The target is an NMCC_0638 family (lipo)protein from Sphingomonas.

Target sequence: MIGTVLFGLLAQAAAVPAPSVPLVTDPRLPRMAALYEEVCLKAFPNDGAIDRAMTRKGVTPLTPEQVRVTMNDDPARGWSFDDDGKTVLVFLELPPYHACSVRWPAAAGTPDLAPYRAVADPYMATATGWITMPPTNMDRGDIHISAGGAQRMVPSGGSEALYIIDQTITDPARRAAGETGIDRRLVHQLKEG

Starting minibinder: MKLSEEEIKELKEQAQYYKMMLNLIEYLNNVVGFWKEDKEEYEKFKKKMEEKYEEAQKMLEKQ

Folding the sequences together gives this model.
Amino acid sequence: MIGTVLFGLLAQAAAVPAPSVPLVTDPRLPRMAALYEEVCLKAFPNDGAIDRAMTRKGVTPLTPEQVRVTMNDDPARGWSFDDDGKTVLVFLELPPYHACSVRWPAAAGTPDLAPYRAVADPYMATATGWITMPPTNMDRGDIHISAGGAQRMVPSGGSEALYIIDQTITDPARRAAGETGIDRRLVHQLKEG
Amino acid sequence: MKLSEEEIKELKEQAQYYKMMLNLIEYLNNVVGFWKEDKEEYEKFKKKMEEKYEEAQKMLEKQ
């Protein structure tokens, strides 16, 4: 009886419950989505196009130390942008974790993702085979990850993914000390087959 | 064992789900550092997803 396991998993993934709380507007998300579209959807994976875009924007690359600390020693290149006095980070993660991401601090709450979908949906419409990720929540130590997005298998045997990933601190003492925000990432990942 | 067209479709979707999870946890582990303090748990979860993916692919190959 194969269908029991297949049905249970697929049915749960397809039957996403309605939100139990009101959605919150992230006022930075429209600008972050625009940056993500320009750099991570249109220029990525062309490293030269990314470099030219960053030069046109007049941004200074992060130092190797800044990248190492921020990316947990993952080999990457990074840039820091000023968004109305607040920092936004763009990272190009190098193979084998070939990905482009835009990362910024966001206010707590479940976000209204309409501005994200405004750039992600047209991108995905240019190809077939996109499957929506079921909402994914994981706890590890004092960190919670909430992830969503979509993935497709490409004809060559690899895959392409768009993620939106929210990371929060769950330790009560750290939250009481003011670490209550969300570390939000928009990610475009390519993986060879 | 021969599966119906509907069962084959469901099996393909299940295989793709496990591949999506493998890609996500790989990103979380290596870029975010989610399992930095418990790499054994990561490997155990990864191995389970890989086994599920391989099981589904093996059944599809029989079709």

All structures and outcomes described here are model predictions, and none has been measured experimentally.

## Mutant 1: Y27K, D38Q

Together, Y27K and D38Q score far below the starting design, which remains the current lead. In that design, the binder's Tyr27 rests against target Tyr163, Ile165 and Val187, and its Asp38 forms a salt bridge with target Arg140. The mutant cannot be placed reliably, perhaps because it puts a charge on a hydrophobic patch while also removing an ion pair.

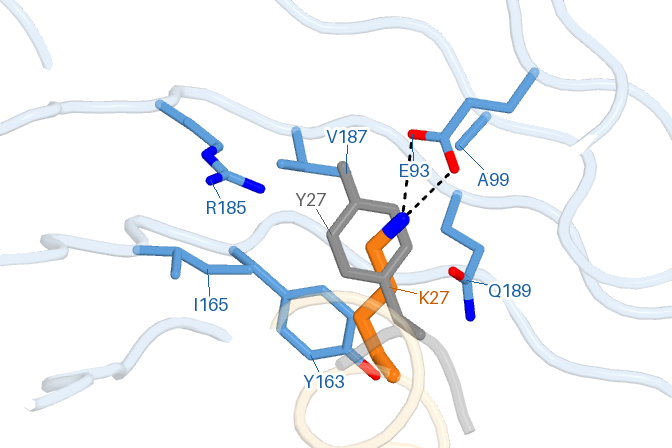
Y27K near target Tyr163, Ile165 and Val187, with the old side chain gray, the new one orange and target residues blue. Throughout, dashed lines are the polar contacts of just the one model drawn; a bond that most other predictions lack is treated as absent in the text.

## Mutant 2: Q14L, M21N

The pair Q14L and M21N underperforms in silico. On the binder's first helix, Leu14 loses the contact Gln14 made with target Leu9. Met21 only grazed target Thr136 and Met138, and Asn21 grazes just Thr136. Farther along, the backbone of binder Val31 and Val32 stops hydrogen bonding to target Asn72, which may contribute to the decline.

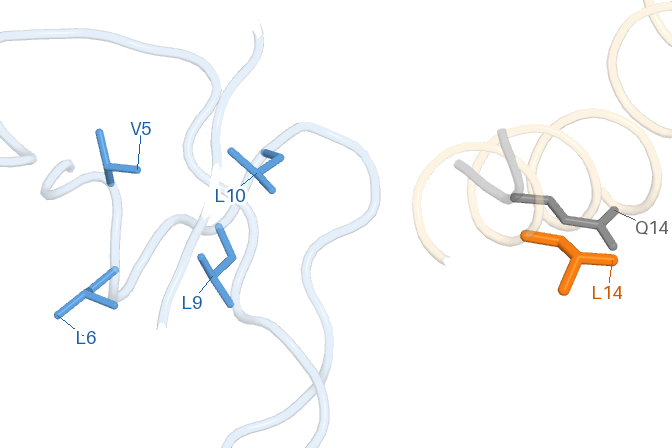
Q14L beside target Leu6, Leu9 and Leu10.

## Mutant 3: Q14L, Q16N

Combining Q14L with Q16N is expected to enhance affinity, and this mutant becomes the current lead. Leu14 again has no lasting contact, while the shorter Asn16 keeps target Ile131 but loses Met153. These contacts do not explain the gain. Since Q14L appears in both this mutant and the previous one, their difference traces to positions 16 and 21.

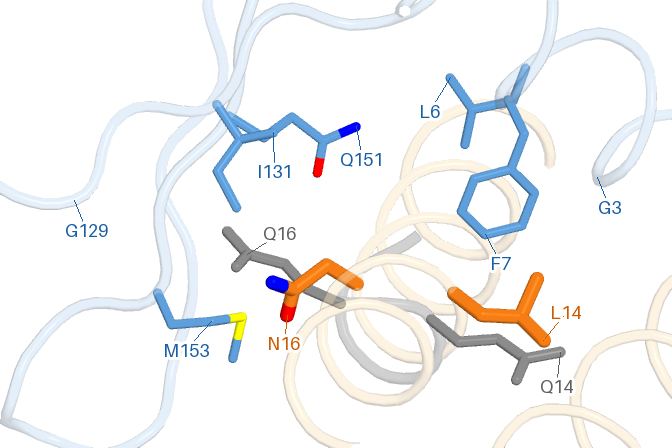
Q16N and Q14L with target Leu6, Ile131, Gln151 and Met153.

## Mutant 4: F34L, E41F

With F34L and E41F, predicted binding is essentially unchanged, so the lead stands. Phe34, in the binder's loop, spreads across target Met138, Asp139, Arg140, Ile143 and Ile145; leucine retains only Arg140 and Ile145. On the second helix, Phe41 gives up a marginal contact with Arg140. Binder Val31 regains a backbone hydrogen bond to target Asn72, possibly offsetting the lost packing.

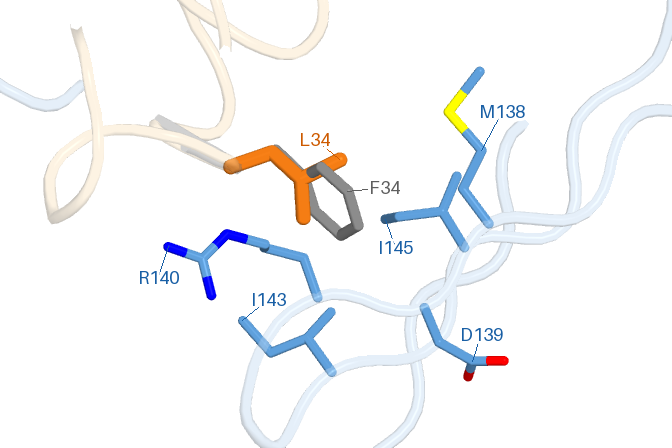
F34L against target Met138, Arg140, Ile143 and Ile145.

## Mutant 5: E10I, Y27S, N30H, E41D

E10I, Y27S, N30H and E41D are predicted to destabilize the complex greatly. The binder shifts position. Ser27 hydrogen bonds to target Tyr163 and Gln189 but leaves Ile165 and Val187, and His30 hydrogen bonds to target Glu93 instead of Tyr97. Positions 10 and 41 scarcely engage the target. The new polar contacts seem a poor exchange for an aromatic ring's packing.

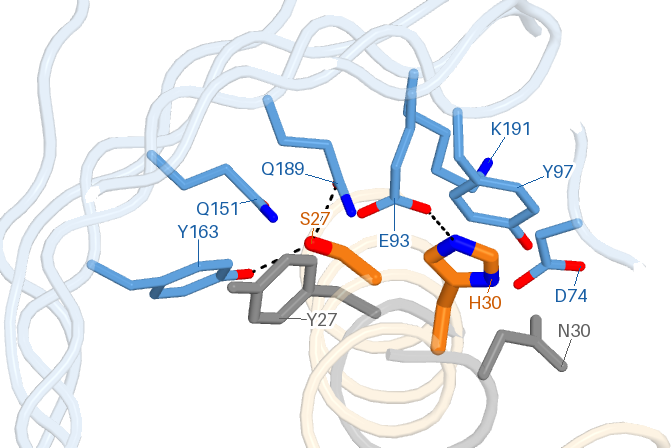
Y27S and N30H near target Glu93, Tyr97, Tyr163 and Gln189, with the old binder laid onto the new pose.

## Mutant 6: N23D, F34T

Predicted binding is sharply reduced by N23D with F34T. The binder's Asn23 hydrogen bonds to the target's Gln151, Ser159 and Lys191. Aspartate, whose side chain accepts hydrogen bonds but cannot donate them, keeps Gln151 and forms a salt bridge with Lys191, yet loses Ser159. The small, polar Thr34 no longer reaches target Met138 or Ile143. Either mutation could be responsible.

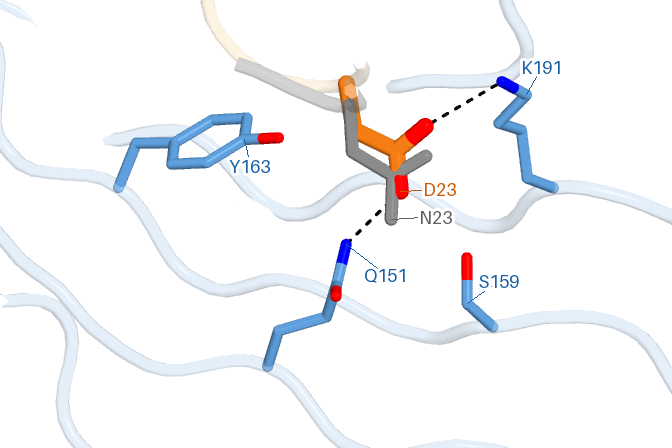
N23D among target Gln151, Ser159, Tyr163 and Lys191.

## Mutant 7: Y17F, L28V, G33A, F34I

The mutant carrying Y17F, L28V, G33A and F34I scores far below the current lead. Phe17 preserves contact with target Pro134, and Ala33, like glycine, only brushes target Asn72. Val28 trades target Ile165 for Met138, while Ile34 holds only Ile143 and Ile145. Shrinking two side chains on the same hydrophobic surface may leave it poorly filled.

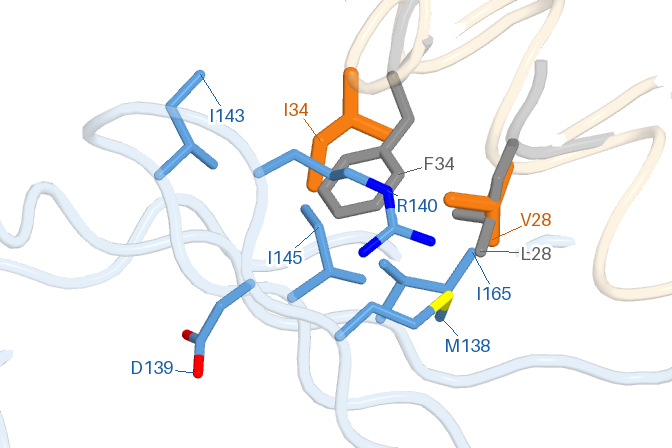
F34I and L28V by target Met138, Ile143, Ile145 and Ile165.

## Mutant 8: M20Y, N30R, V32M, F45L

M20Y, N30R, V32M and F45L together outperform the current lead in silico, and all four are carried forward. Tyr20 gives up methionine's contact with target Ile131, but lies against Met133, Gly149, Ala150, Gln151 and Tyr163 and hydrogen bonds to the Gly149 backbone. Arg30 keeps Asn30's packing against target Tyr97 and adds salt bridges to the acidic Asp74 and Glu93.

Met32 extends beyond valine's contact with target Arg185 to reach Ile165 and Gln167, while Leu45 loses Phe45's contact with target Met138. Better filling and complementary charge are both plausible sources of the gain.

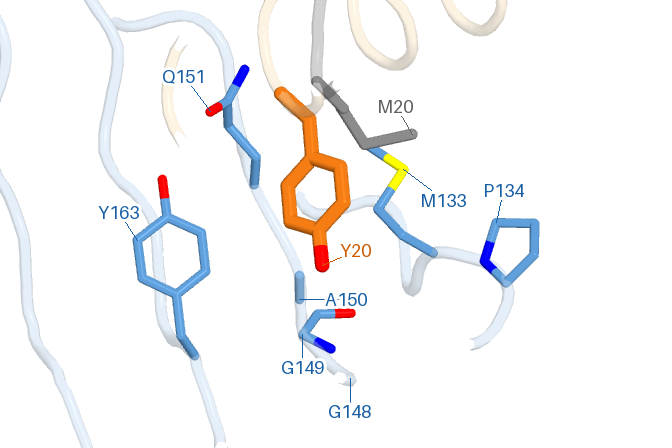
M20Y alongside target Met133, Gly149, Gln151 and Tyr163.

## Mutant 9: Y17D, L24A, E26N, G33F

Introducing Y17D, L24A, E26N and G33F is expected to reduce affinity severely. No dependable binding arrangement emerges, so only the old contacts offer clues. In the lead, Tyr17 covers target Met133 and Pro134, Leu24 sits against Thr136, Ala147 and Tyr163, and Glu26 pairs with Lys191. The mutations remove nonpolar bulk and a charge, and replace the loop's flexible glycine with a large ring.

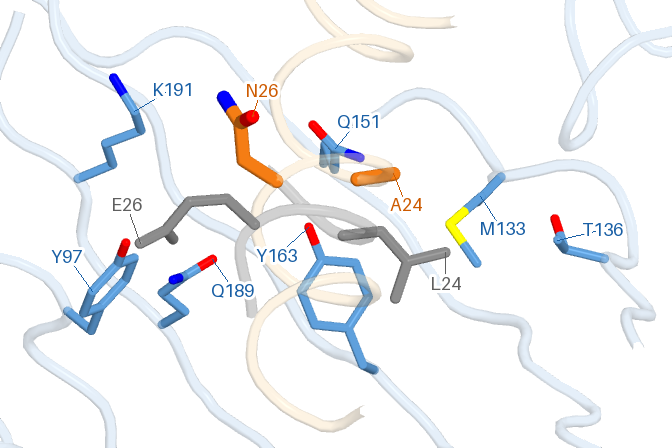
L24A and E26N near target Tyr97, Thr136, Tyr163 and Lys191.

## Mutant 10: Y17W, L24E, Y27F, F34W

The set Y17W, L24E, Y27F and F34W underperforms badly in silico. Again, the model finds no convincing placement. Glu24 would bring a charge to leucine's largely nonpolar site by target Ala147 and Tyr163, and the tryptophans may crowd their surroundings. The conservative Y27F cannot be judged in this company.

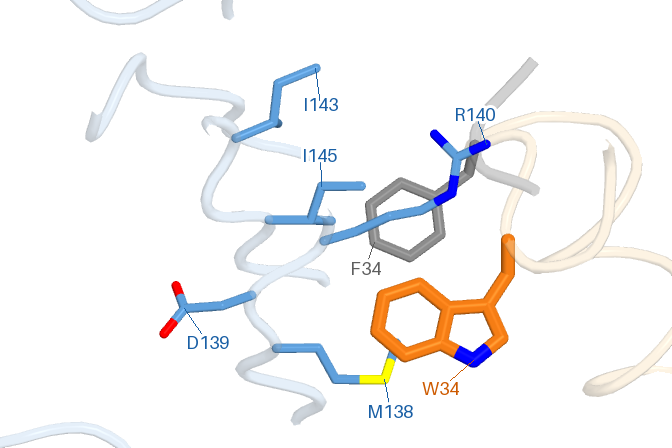
F34W at target Met138, Arg140, Ile143 and Ile145.

## Mutant 11: N16H, L28M

N16H with L28M is predicted to stabilize the complex, making this the current lead. His16 keeps asparagine's hydrogen bond to the backbone of target Gln151 and its packing with Met133 and Met153. It sheds other hydrogen bonds to Gln151 but adds packing with Ile131, Gln151 and Arg152. Met28 exchanges target Ile165 for Met138, and binder Met32 now touches target Ile145. Broader coverage probably helps, though neither mutation is tested alone.

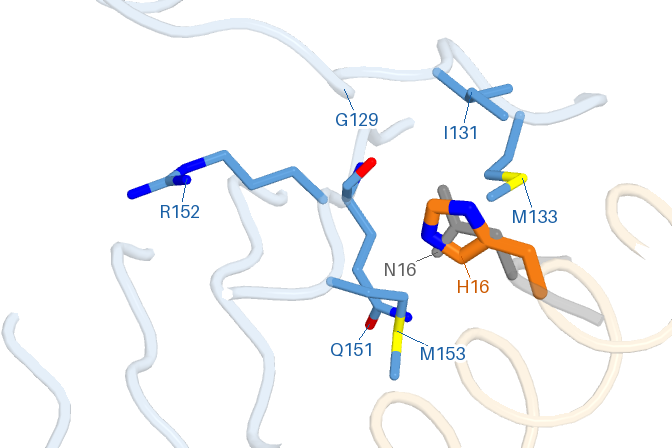
N16H with target Ile131, Met133, Gln151, Arg152 and Met153.

## Mutant 12: Y20F, R30G

Predicted binding is reduced with Y20F and R30G. Phe20 packs much as tyrosine does, but has no hydroxyl to bond with the backbone of target Gly149. Gly30 forfeits the salt bridges to target Asp74 and Glu93, and glycine also tends to weaken helices. Both losses may matter.

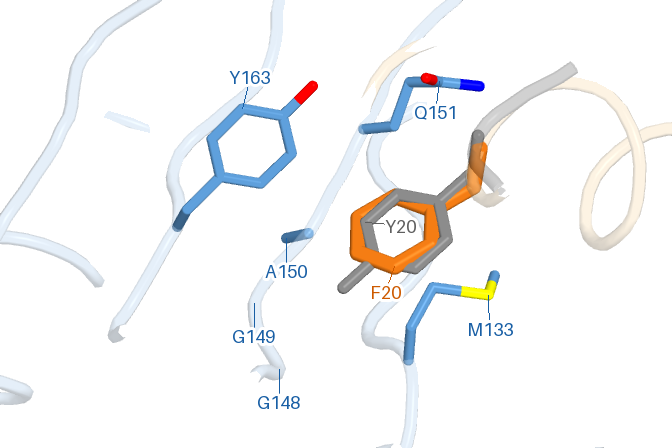
Y20F beside target Met133, Gly149, Gln151 and Tyr163.

## Mutant 13: H16N, K19M, Y20F, M59I

H16N, K19M, Y20F and M59I score below the current lead. Asn16 hydrogen bonds to target Gln151 but packs only against Ile131, and Phe20 again lacks the bond to target Gly149. Met19 touches target Met153 as lysine did, while position 59 stays clear of the target. Arg30 is intact this time, so suspicion falls on the lost ring at 16 and hydroxyl at 20.

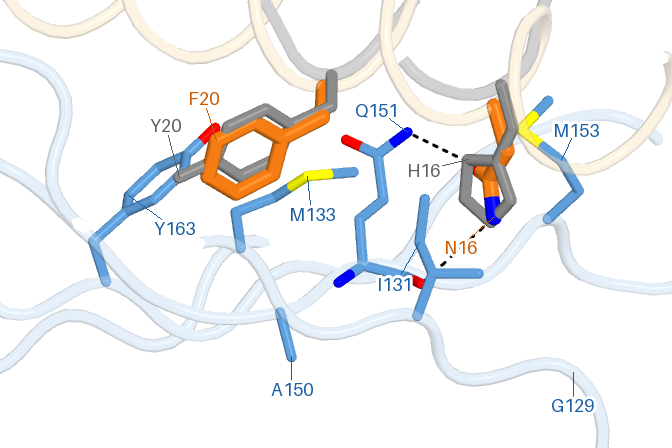
Y20F and H16N near target Ile131, Met133, Gln151 and Tyr163.

## Mutant 14: L24A, Y27S, F34L, E37D

A large drop in affinity is expected from L24A, Y27S, F34L and E37D. The mutant has no well-defined position on the target. Binder Glu37 only skimmed target Arg140, and F34L was tolerated in an earlier lead. The likelier cause is trimming Leu24 and Tyr27, which both press against target Tyr163.

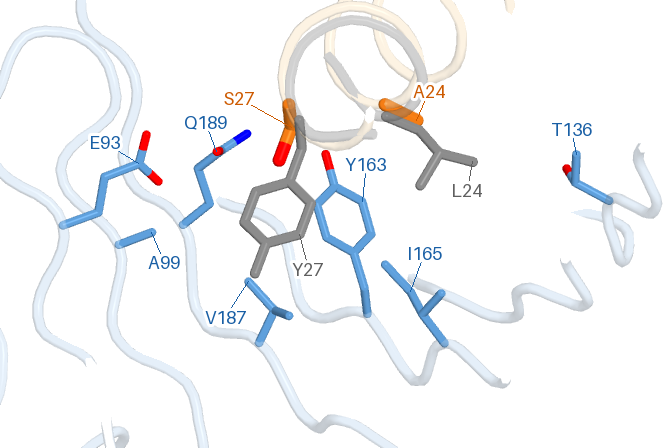
Y27S and L24A near target Thr136, Tyr163, Ile165 and Val187, with the mutant laid onto the lead's pose.

## Mutant 15: E7Q, Y27I

E7Q plus Y27I underperforms the current lead in silico. Position 7 makes no persistent contact before or after, which points to Y27I. Isoleucine touches target Tyr163 and Gln189 but misses Ile165 and Val187, suggesting that this site needs tyrosine's reach as well as its hydrophobicity.

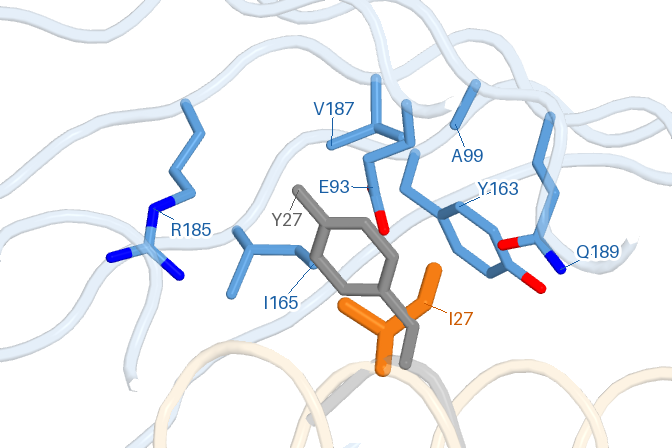
Y27I facing target Tyr163, Ile165, Val187 and Gln189.

## Mutant 16: E7M, L11I, I25S, F34R

With E7M, L11I, I25S and F34R, predicted binding is greatly reduced. Positions 7 and 11 stay off the interface, and Ser25 loses a faint contact with target Met138. Arg34 forms a salt bridge with target Asp142 but abandons Met138, Asp139 and Ile145. The ion pair apparently cannot replace that packing, though the other mutations might also disturb the binder's fold.

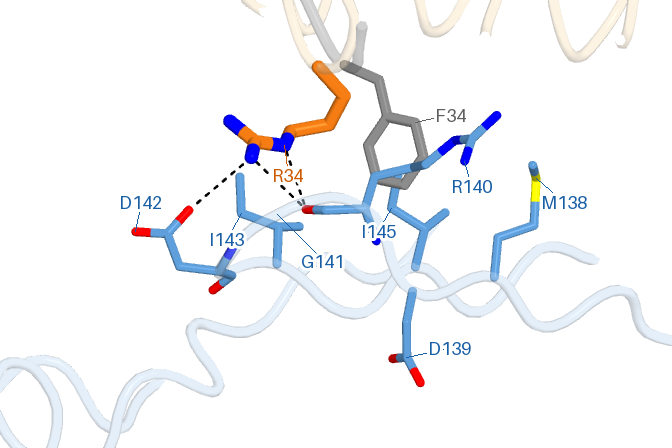
F34R among target Met138, Arg140, Asp142 and Ile145.

## Mutant 17: K19R, K36Q

K19R and K36Q score about level with the current lead and are not kept. Arg19 leans on target Met153 as lysine did, and loop position 36 still only brushes target Asn72. Binder Met32 loses contact with target Ile145 at no evident net cost.

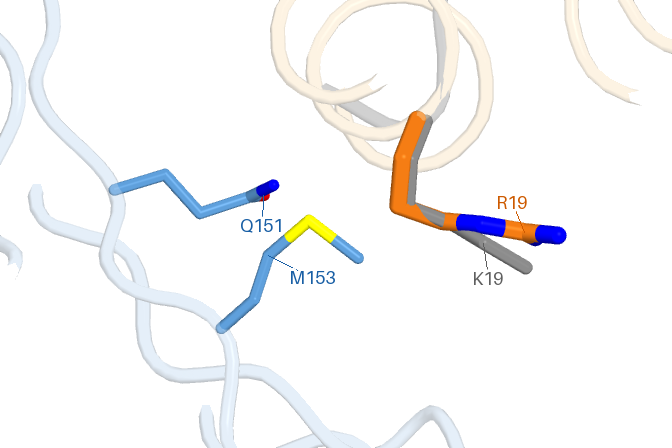
K19R next to target Gln151 and Met153.

## What this target wants

The best design is mutant 11, which scores far above the start in silico and differs from it by Q14L, Q16H, M20Y, L28M, N30R, V32M and F45L.

Final minibinder: MKLSEEEIKELKELAHYYKYMLNLIEYMNRVMGFWKEDKEEYEKLKKKMEEKYEEAQKMLEKQ

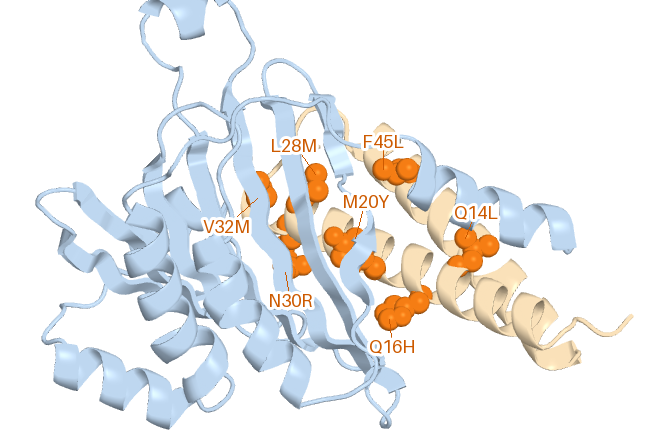
The final complex, with the target pale blue, the binder pale orange and side chains that differ from the start as orange spheres.

The predictions favor a helix and adjoining loop that lay large side chains across the target's strands. Binder Leu24 and Tyr27 cover the area around target Tyr163, while Met28, Met32 and Phe34 gather around Ile145. Position 34 appears to prefer phenylalanine, although leucine is tolerated in one mutant.

Around this core, the favored polar groups have specific partners. Binder His16 and Tyr20 combine ring packing with hydrogen bonds to the target backbone at Gln151 and Gly149, and neutral Asn23 bonds to target Gln151 and Ser159. Binder Arg30 pairs with target Asp74 and Glu93, Glu26 with Lys191, and Asp38 and Glu41 with Arg140.

Because the mutations come in groups, individual preferences remain inferences. Taken together, the predictions argue against small or charged residues at binder positions 24, 27 and 34, and against removing Tyr20's hydroxyl. They also disfavor giving up broad hydrophobic packing to gain a hydrogen bond or salt bridge.